Scientist: The target is a DinB-like domain-containing protein from Balneolaceae: MKNSDYTYDYLLEAFTQAKETADHLVQNTADDVFLRKPAEDKWSMGEILNHLTQAGNEYLPQIKKGLNKPDEDLPKGSDPFTPNFLFRWFIGQVSPENRRKLPTVAAFEPVEGKAMNKKDVLDGFLKLQDEIIHILKKAKLEQLDLDHIKTRNPIVKFVPMSLTSCFAIQEAHQRRHFEQMRELKERFGA

The starting nanobody, numbered sequentially along its chain, is: QVQLQESGGGLVQAGGSLRLSCAASGTTSNIIFMGWYRQAPGKERELVAGIFSPGGTYYADSVKSRFTISRDNAKNTVYLQMNSLKPEDTAVYYCAALDPDNLLSLYWGQGTQVTVSS

Predicted complex (target, then binder):
């Protein structure tokens, strides 16, 4: 992420683009390449996409919990939105810009990964994106102030976070892992 | 993959002190959160203390002022200084770490037993 301000239009485009990127990567990658792990302790492309889906599905209930209030109790405001300092830093850490590239061949010990149905993995991811997009469209229509609707991080469970931060973490994390998937596809030659 | 190695647990009398250490290794140059969790028998695992790499810290109310978390970012090592220990601090203490490549779950150590006798 190149700036710390978020708009509804940016977030909607980010998740729409995530659908297109995942579809392109899956459709243009041979099954064996999609499932191949670069090492025993490293994810295949399929495992990465499944991880993104699982991560989004951990955040989604927390997003819904933050929104589960009467409309008159939900803060209203226009974009742009800005995460607080801790979460601006957190977003930066999960972004593509803070990603170590795959090592050269010296670190590769490719193994076959566990079997996965490519269509099912893609469909699960696309369903997650559609649900996020639906929530964002409704929040935009209702003029919700995403900075002031709070929930909790589903993993560390100790600091309230804004819905802005929830969406921003997901979109940045997805872009980070799409770069990882592209590197695997290129290195395995599909 | 992150591997976590805890040390420093043991048996101590109430009022005593212990210092736990947890070293992270593997592909770990960018661990963004490290923390100590504990689990007493029959209880859920709970966050005791945590630290983000820019320096933000958290302490459970039950250990506030008695426990101190610190981190050596160069060594990817977190420490928990536990003072004025009470029998209710008895638990298995787990080190945990979050890296930006896996937002789904924390990496966990194997745990170290802390037993505080009265």
């Amino acid at each position: 992420m190149k700036n710390s301000d978020y708009t509804y239009d940016y977030l909607l485009e980010a998740f729409t683009q995530a659908k297109e990127t995942a579809d392109h990567l899956v459709q243009n990658t041979a099954d064996d390449v999609f499932l191949r792990k670069p090492a025993e302790d490293k994810w295949s492309m399929g495992e990465i996409l499944n991880h993104l889906t699982q991560a989004g599905n951990e955040y989604l209930p927390q997003i819904k919990k933050g929104l589960n209030k009467p409309d008159e109790d939900l803060p209203k405001g226009s974009d742009p939105f800005t995460p607080n300092f801790l979460f601006r830093w957190f977003i930066g850490q999960v972004s593509p810009e803070n990603r170590r590239k795959l090592p050269t061949v010296a670190a590769f010990e490719p193994v076959e990964g566990k079997a996965m149905n490519k269509k099912d993995v893609l469909d699960g991811f696309l369903k997650l994106q559609d649900e996020i997009i639906h929530i964002l469209k409704k929040a935009k229509l209702e003029q919700l102030d995403l900075d002031h609707i709070k929930t909790r991080n589903p993993i560390v469970k100790f600091v309230p976070m804004s819905l802005t931060s929830c969406f921003a973490i997901q979109e940045a994390h997805q872009r980070r892992h799409f770069e990882q998937m592209r590197e695997l596809k290129e290195r395995f030659g599909a | 993959q992150v591997q976590l190695q805890e040390s420093g647990g043991g048996l101590v009398q109430a009022g005593g002190s212990l210092r736990l250490s947890c070293a992270a290794s593997g592909t770990t140059s960018n661990i963004i959160f490290m923390g100590w969790y504990r689990q007493a028998p029959g209880k859920e695992r709970e966050l005791v203390a945590g630290i983000f790499s820019p320096g933000g810290t958290y302490y459970a109310d039950s250990v506030k002022s008695r426990f101190t978390i610190s981190r050596d970012n160069a060594k990817n090592t977190v420490y928990l200084q536990m003072n004025s220990l009470k029998p209710e601090d008895t638990a298995v203490y787990y080190c945990a770490a979050l890296d930006p490549d896996n937002l789904l779950s924390l990496y966990w150590g194997q745990g170290t037993q802390v037993t505080v006798s009265s």

Colleague: Every structure and outcome here comes from computational prediction, not from an assay.

Scientist: Is the I32F+D101E+N102S+L106F variant predicted to out-bind the starting design, our template?

Colleague: No, it falls short. The pose shifts, and in CDR3, Glu101 loses Asp101's salt bridge to target Arg176 and backbone hydrogen bonds to His51 and His177, lying instead against target Pro103, Thr104 and Val105. Ser102 gives up target Trp43, and both new phenylalanines change partners. The lost polar contacts may matter, but no substitution is isolated.

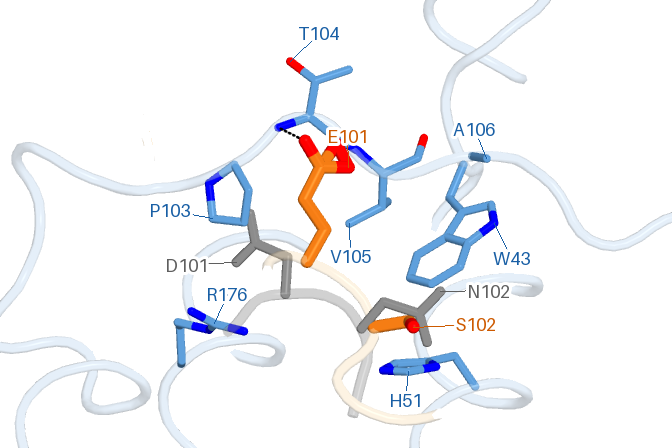
D101E and N102S near target Trp43, His51 and Arg176, with old side chains gray, new ones orange and target residues blue. The close-ups each come from a single predicted structure, whose polar contacts are dashed; a bond that most other predictions lack is treated as absent in the text.

Scientist: What does I32P+F33H+P100A+N102Q do to the modelled strength of the complex?

Colleague: It weakens it greatly, leaving no reliable pose. In the template, CDR1's Ile32 rests on target Trp89, Phe90 and Gln93, and CDR3's Pro100 on target Val94 and Arg176. Changing both plausibly disturbs packing and loop shape, though the other substitutions could contribute.

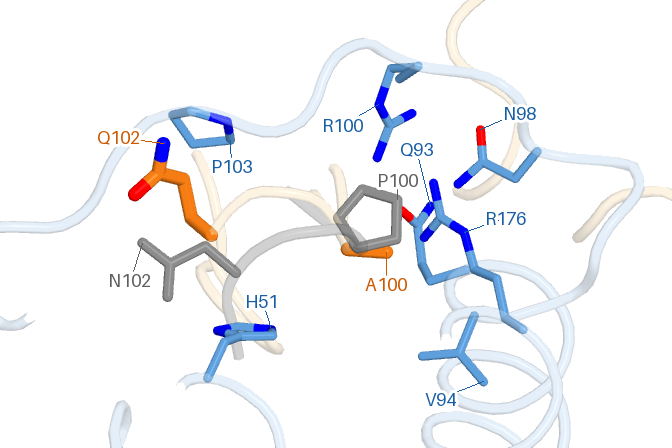
N102Q and P100A near target His51, Val94 and Arg176.

Scientist: Is P54N predicted to bind more tightly or more loosely than the template?

Colleague: More loosely, and its placement is uncertain. Pro54 in CDR2 lies against target Trp89. Proline rings stack well on aromatics and stiffen loops, so a polar, more flexible asparagine probably forfeits both benefits.

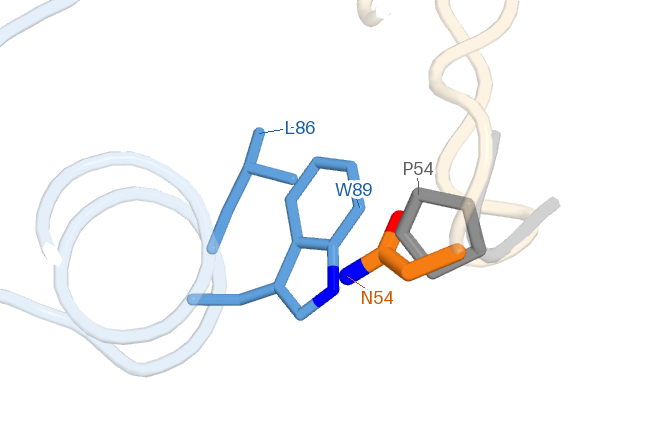
P54N near target Leu86 and Trp89.

Scientist: Is F33Y expected to be a stronger or weaker binder?

Colleague: Much stronger, so it becomes the template. Phe33 in CDR1 touches target Val156, while Tyr33 also reaches Phe158 in the same target loop. The added hydroxyl extends the side chain, which may improve the fit, although no new hydrogen bond appears for it.

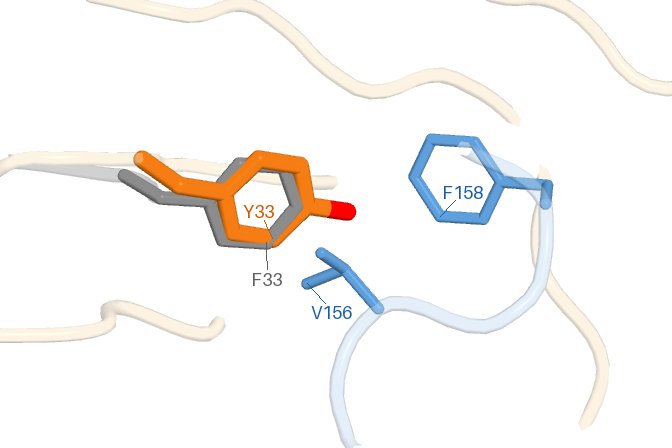
F33Y near target Val156 and Phe158.

Scientist: Can T28R+I32S+Y33D+F52Y out-bind this template in the predictions?

Colleague: No, it falls far short, without a credible pose. Binder Ile32, Tyr33 and Phe52 cover largely hydrophobic target surface, which serine and aspartate should suit poorly. Arg28 also replaces a threonine touching target Arg100, risking charge repulsion. These causes can't be separated.

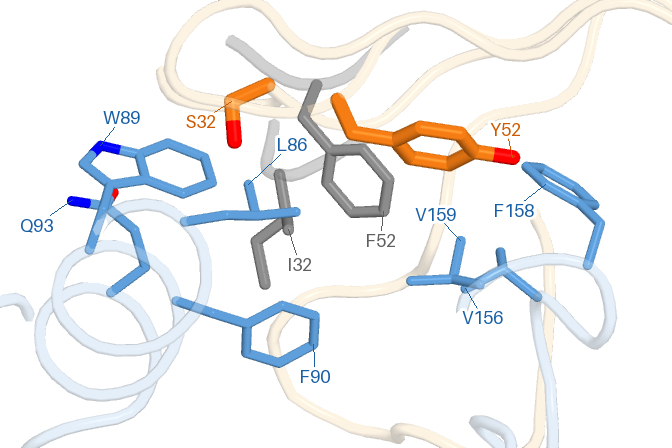
F52Y and I32S, laid onto the template's pose, near target Leu86, Trp89 and Phe90.

Scientist: What does L103V do to the complex's predicted strength?

Colleague: It weakens it sharply, and no dependable pose emerges. Leu103 in CDR3 sits against Phe90, Val94 and His173 on the target's helices. Valine is one carbon smaller and may leave that space underfilled.

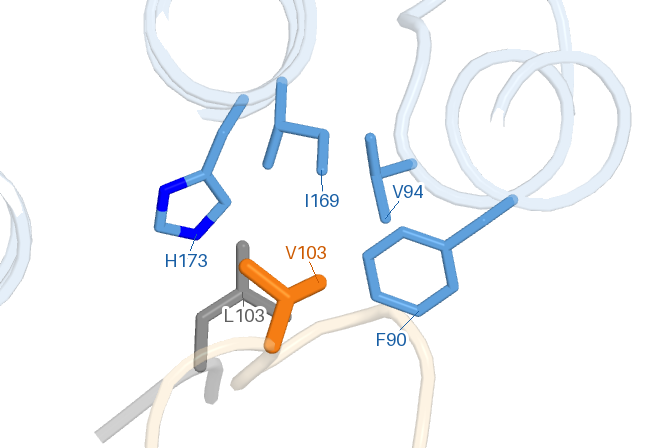
L103V near target Phe90, Val94 and His173.

Scientist: Is S29T a tighter or looser binder?

Colleague: Neither; its predicted affinity is about the template's, so we leave it out. Serine and threonine at this CDR1 position both only graze target Arg176, so the extra methyl seems to have little to do.

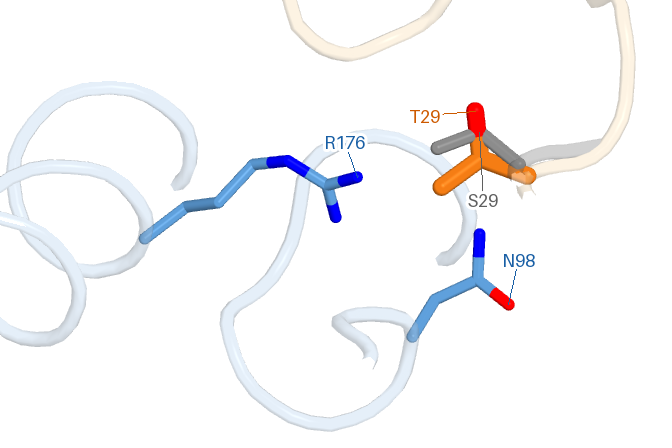
S29T near target Asn98 and Arg176.

Scientist: Does N102V come out stronger or weaker?

Colleague: Its predicted binding is much weaker. Asn102 in CDR3 leans on target Trp43, whereas Val102 meets target Val105. Binder Pro100 also loses target Arg176, and binder Phe52 loses Phe90. Asparagine may support a loop shape that valine cannot.

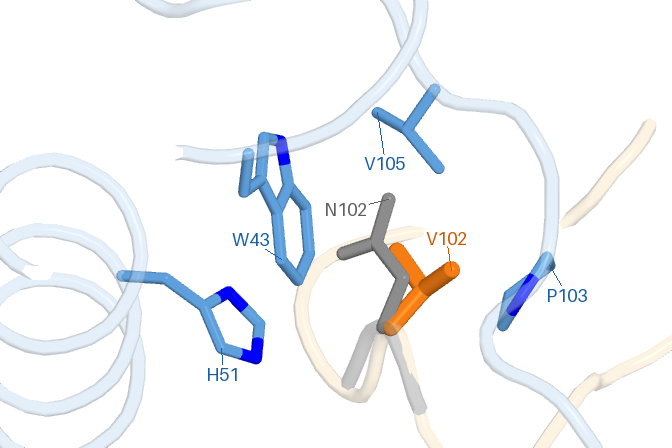
N102V near target Trp43, His51 and Val105.

Scientist: Can L104V out-bind the template?

Colleague: Yes, it is predicted to, and it becomes the new template. Val104 in CDR3 keeps the target's helical His51, Gln54 and Ala55 but drops Glu58. Binder Leu103 gains a backbone hydrogen bond to His51, while binder Asn30 loses a hydrogen bond to Gln93. The smaller side chain perhaps lets CDR3 settle closer.

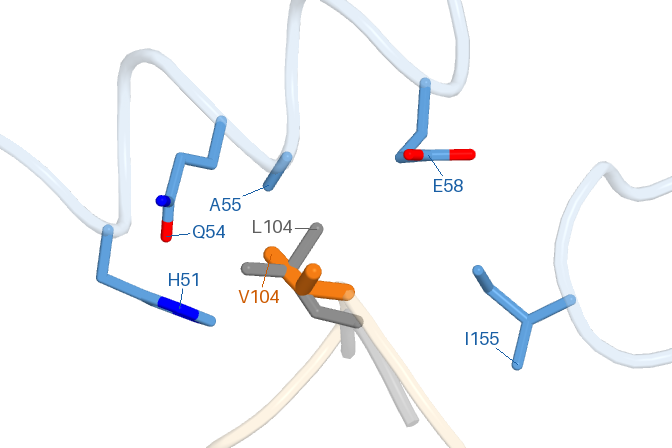
L104V near target His51, Gln54, Ala55 and Glu58.

Scientist: What does S29T+Y58W+L98I+V104L do to computed binding?

Colleague: It weakens it greatly. With leucine back at 104, binder Leu103's hydrogen bond to target His51 disappears, consistent with the previous trial. But Ile98 in CDR3 also leaves target Phe90, and Thr29 loses the hydrogen bond Ser29 makes to Arg176 in this template, so the blame may be shared. Trp58 keeps the tyrosine's partners.

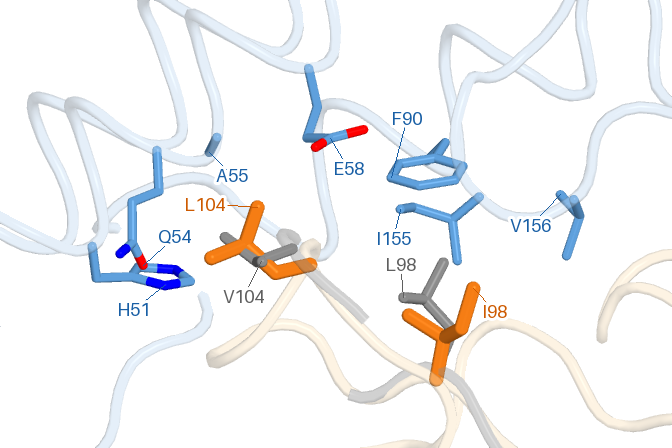
V104L and L98I near target His51, Glu58, Phe90 and Ile155.

Scientist: Is N30L+P54Q+N102Y+L106I modelled as tighter or looser?

Colleague: Far looser, with no trustworthy pose. It removes Pro54 from target Trp89 and Asn102 from target His51. Replacing either alone has already proved costly, so both are suspects, though these particular substitutions aren't tested singly.

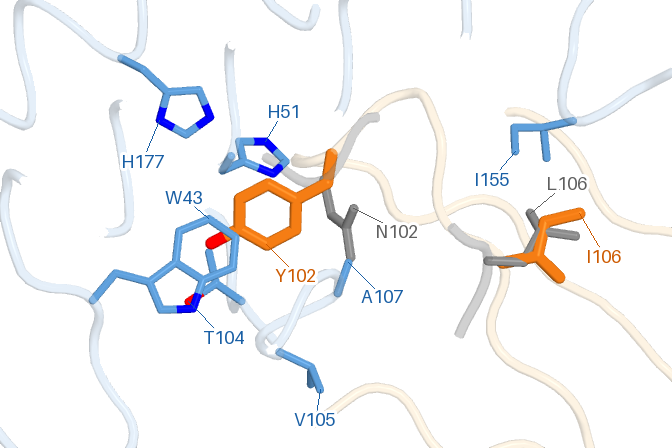
N102Y and L106I near target Trp43, His51 and Ile155.

Scientist: Is Y58K a stronger or weaker binder?

Colleague: Neither; it is predicted to be about on par, and the template keeps its tyrosine. Tyr58 in CDR2 touches target Phe158 and Val159, and Lys58 retains only Phe158. Lysine's hydrocarbon stem can probably stand in for the ring.

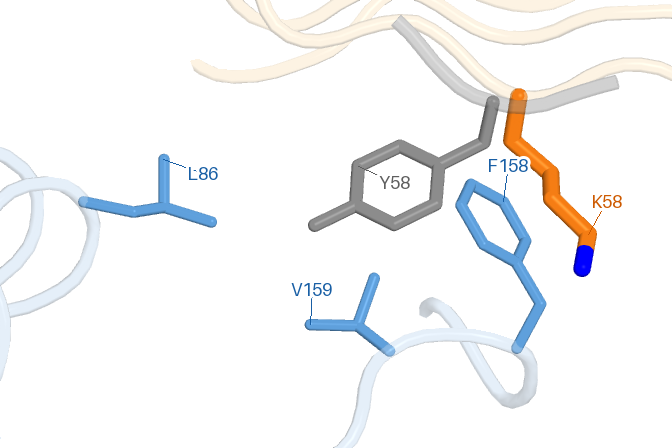
Y58K near target Phe158 and Val159.

Scientist: Is N30S+Y33I+D101S+L103N expected to out-bind the template?

Colleague: No, it falls far short and can't be placed reliably. It removes Tyr33's ring from target Phe158 and Asp101's charge from target Arg176, and makes position 103 polar where leucine meets target Phe90 and Val94. Any of these could be costly.

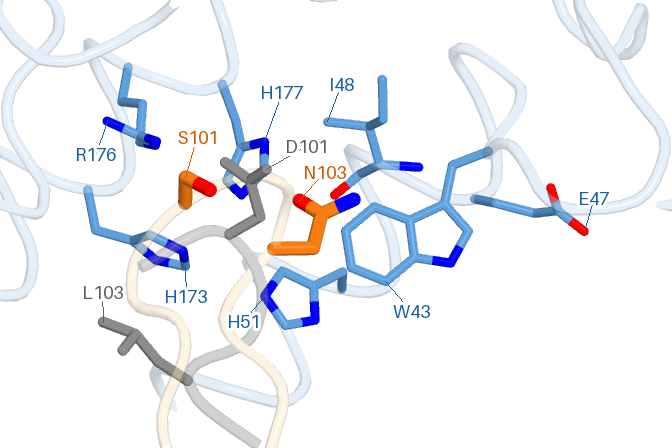
L103N and D101S, laid onto the template's pose, near target His51, His173 and Arg176.

Scientist: What does F52Y+S53D+P54Q+L103I do to the modelled complex?

Colleague: It weakens it severely, leaving the pose unresolved. Three substitutions add polarity where CDR2 meets target Leu86, Trp89 and Phe90, which may explain it. Ile103's own effect can't be read from this combination.

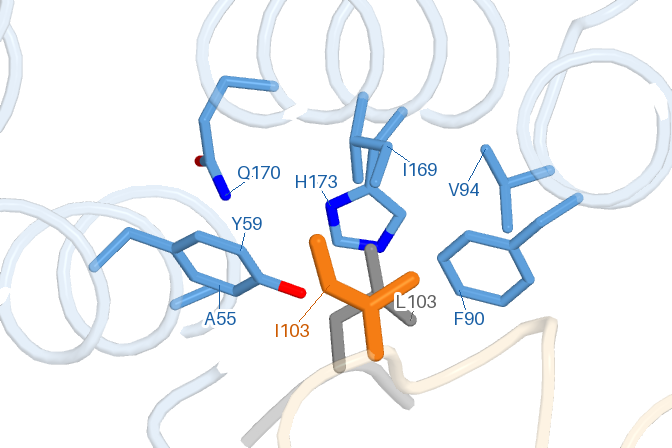
L103I near target Phe90, Val94 and His173.

Scientist: Is D101S alone predicted to be tighter or looser?

Colleague: Much looser. Ser101 keeps the backbone hydrogen bond to target His51 but loses the one to His177 and the salt bridge to Arg176. Binder Pro100 loses Arg176 too, and Leu103 its bond to His51. Aspartate's charge seems to anchor CDR3, and the earlier glutamate variant hints that length matters as well.

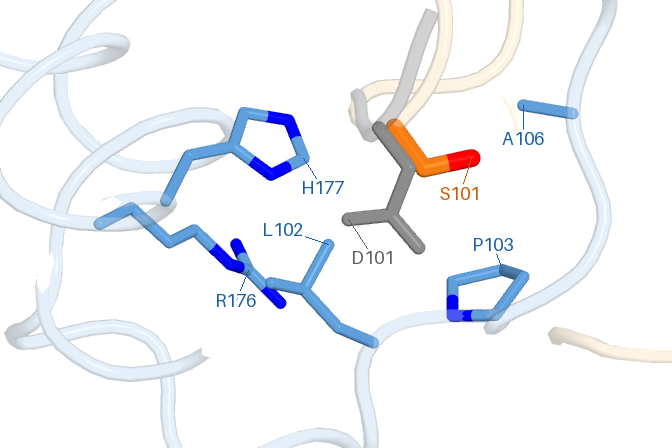
D101S near target Pro103, Arg176 and His177.

Scientist: Is L106A stronger or weaker?

Colleague: Far weaker, by prediction. Leu106 in CDR3 rests on target Ile155, which alanine hardly reaches. Binder Leu98 picks up Ile155, but Phe52 loses target Phe90 and Leu103 its bond to His51. Leucine's bulk probably braces the surrounding interface.

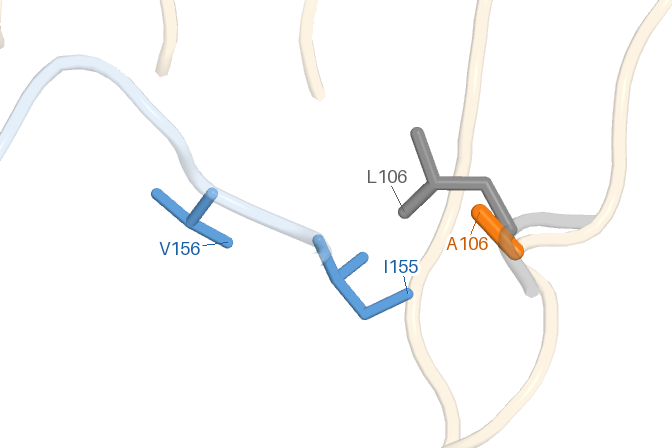
L106A near target Ile155 and Val156.

Scientist: Can S29T+S53G+G56V+L103I out-bind the template?

Colleague: Yes, it is predicted to, and all four are kept. In CDR2, Val56 reaches target Leu86 where glycine had no stable contact, Gly53 eases off Trp89, and Pro54 gains Phe85. Ile103 keeps target His173 and trades Phe90, Val94 and the His51 bond for Ala55. Thr29 only brushes Arg176. Wider hydrophobic coverage by CDR2 may explain the gain, but no substitution can take sole credit.

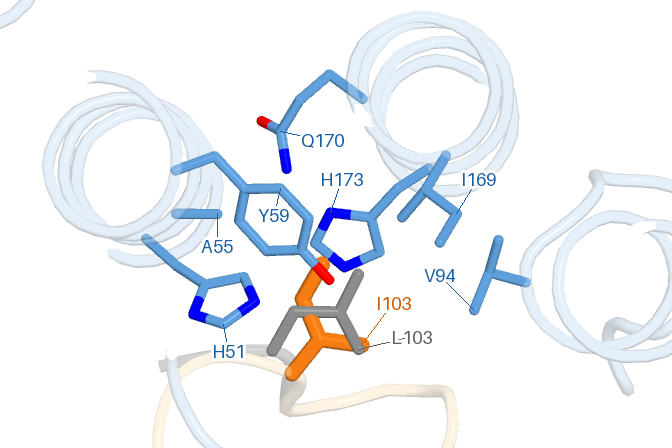
L103I near target Ala55, Val94 and His173.

Scientist: Which design is best overall?

Colleague: That one, carrying S29T+F33Y+S53G+G56V+L103I+L104V. Its interface is confidently modelled, and its predicted binding is far stronger than the starting design's: QVQLQESGGGLVQAGGSLRLSCAASGTTTNIIYMGWYRQAPGKERELVAGIFGPGVTYYADSVKSRFTISRDNAKNTVYLQMNSLKPEDTAVYYCAALDPDNIVSLYWGQGTQVTVSS

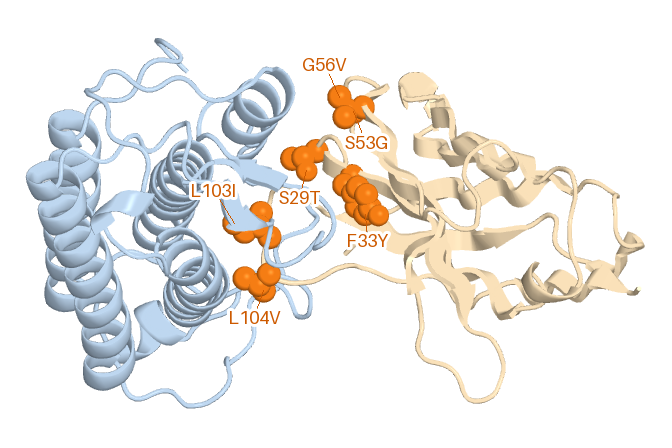
The final complex, with the target pale blue, the binder pale orange and side chains differing from the start as orange spheres.

Scientist: So what does this target want from a binder?

Colleague: The predictions favor broad hydrophobic coverage around a charged anchor. Binder Ile32, Phe52, Pro54, Val56 and Leu98 cover the target's helical patch of Phe85, Leu86, Trp89 and Phe90. The target's Ile155 to Val159 loop suits tyrosine at binder position 33 and a bulky leucine at 106, while 58 tolerates lysine.

In CDR3, they favor Asp101 paired with target Arg176, asparagine at 102, leucine or isoleucine at 103, and a compact valine at 104. They argue against removing Asp101's charge, shrinking 103 or 106, putting valine at 102, or replacing Pro54 with a polar residue.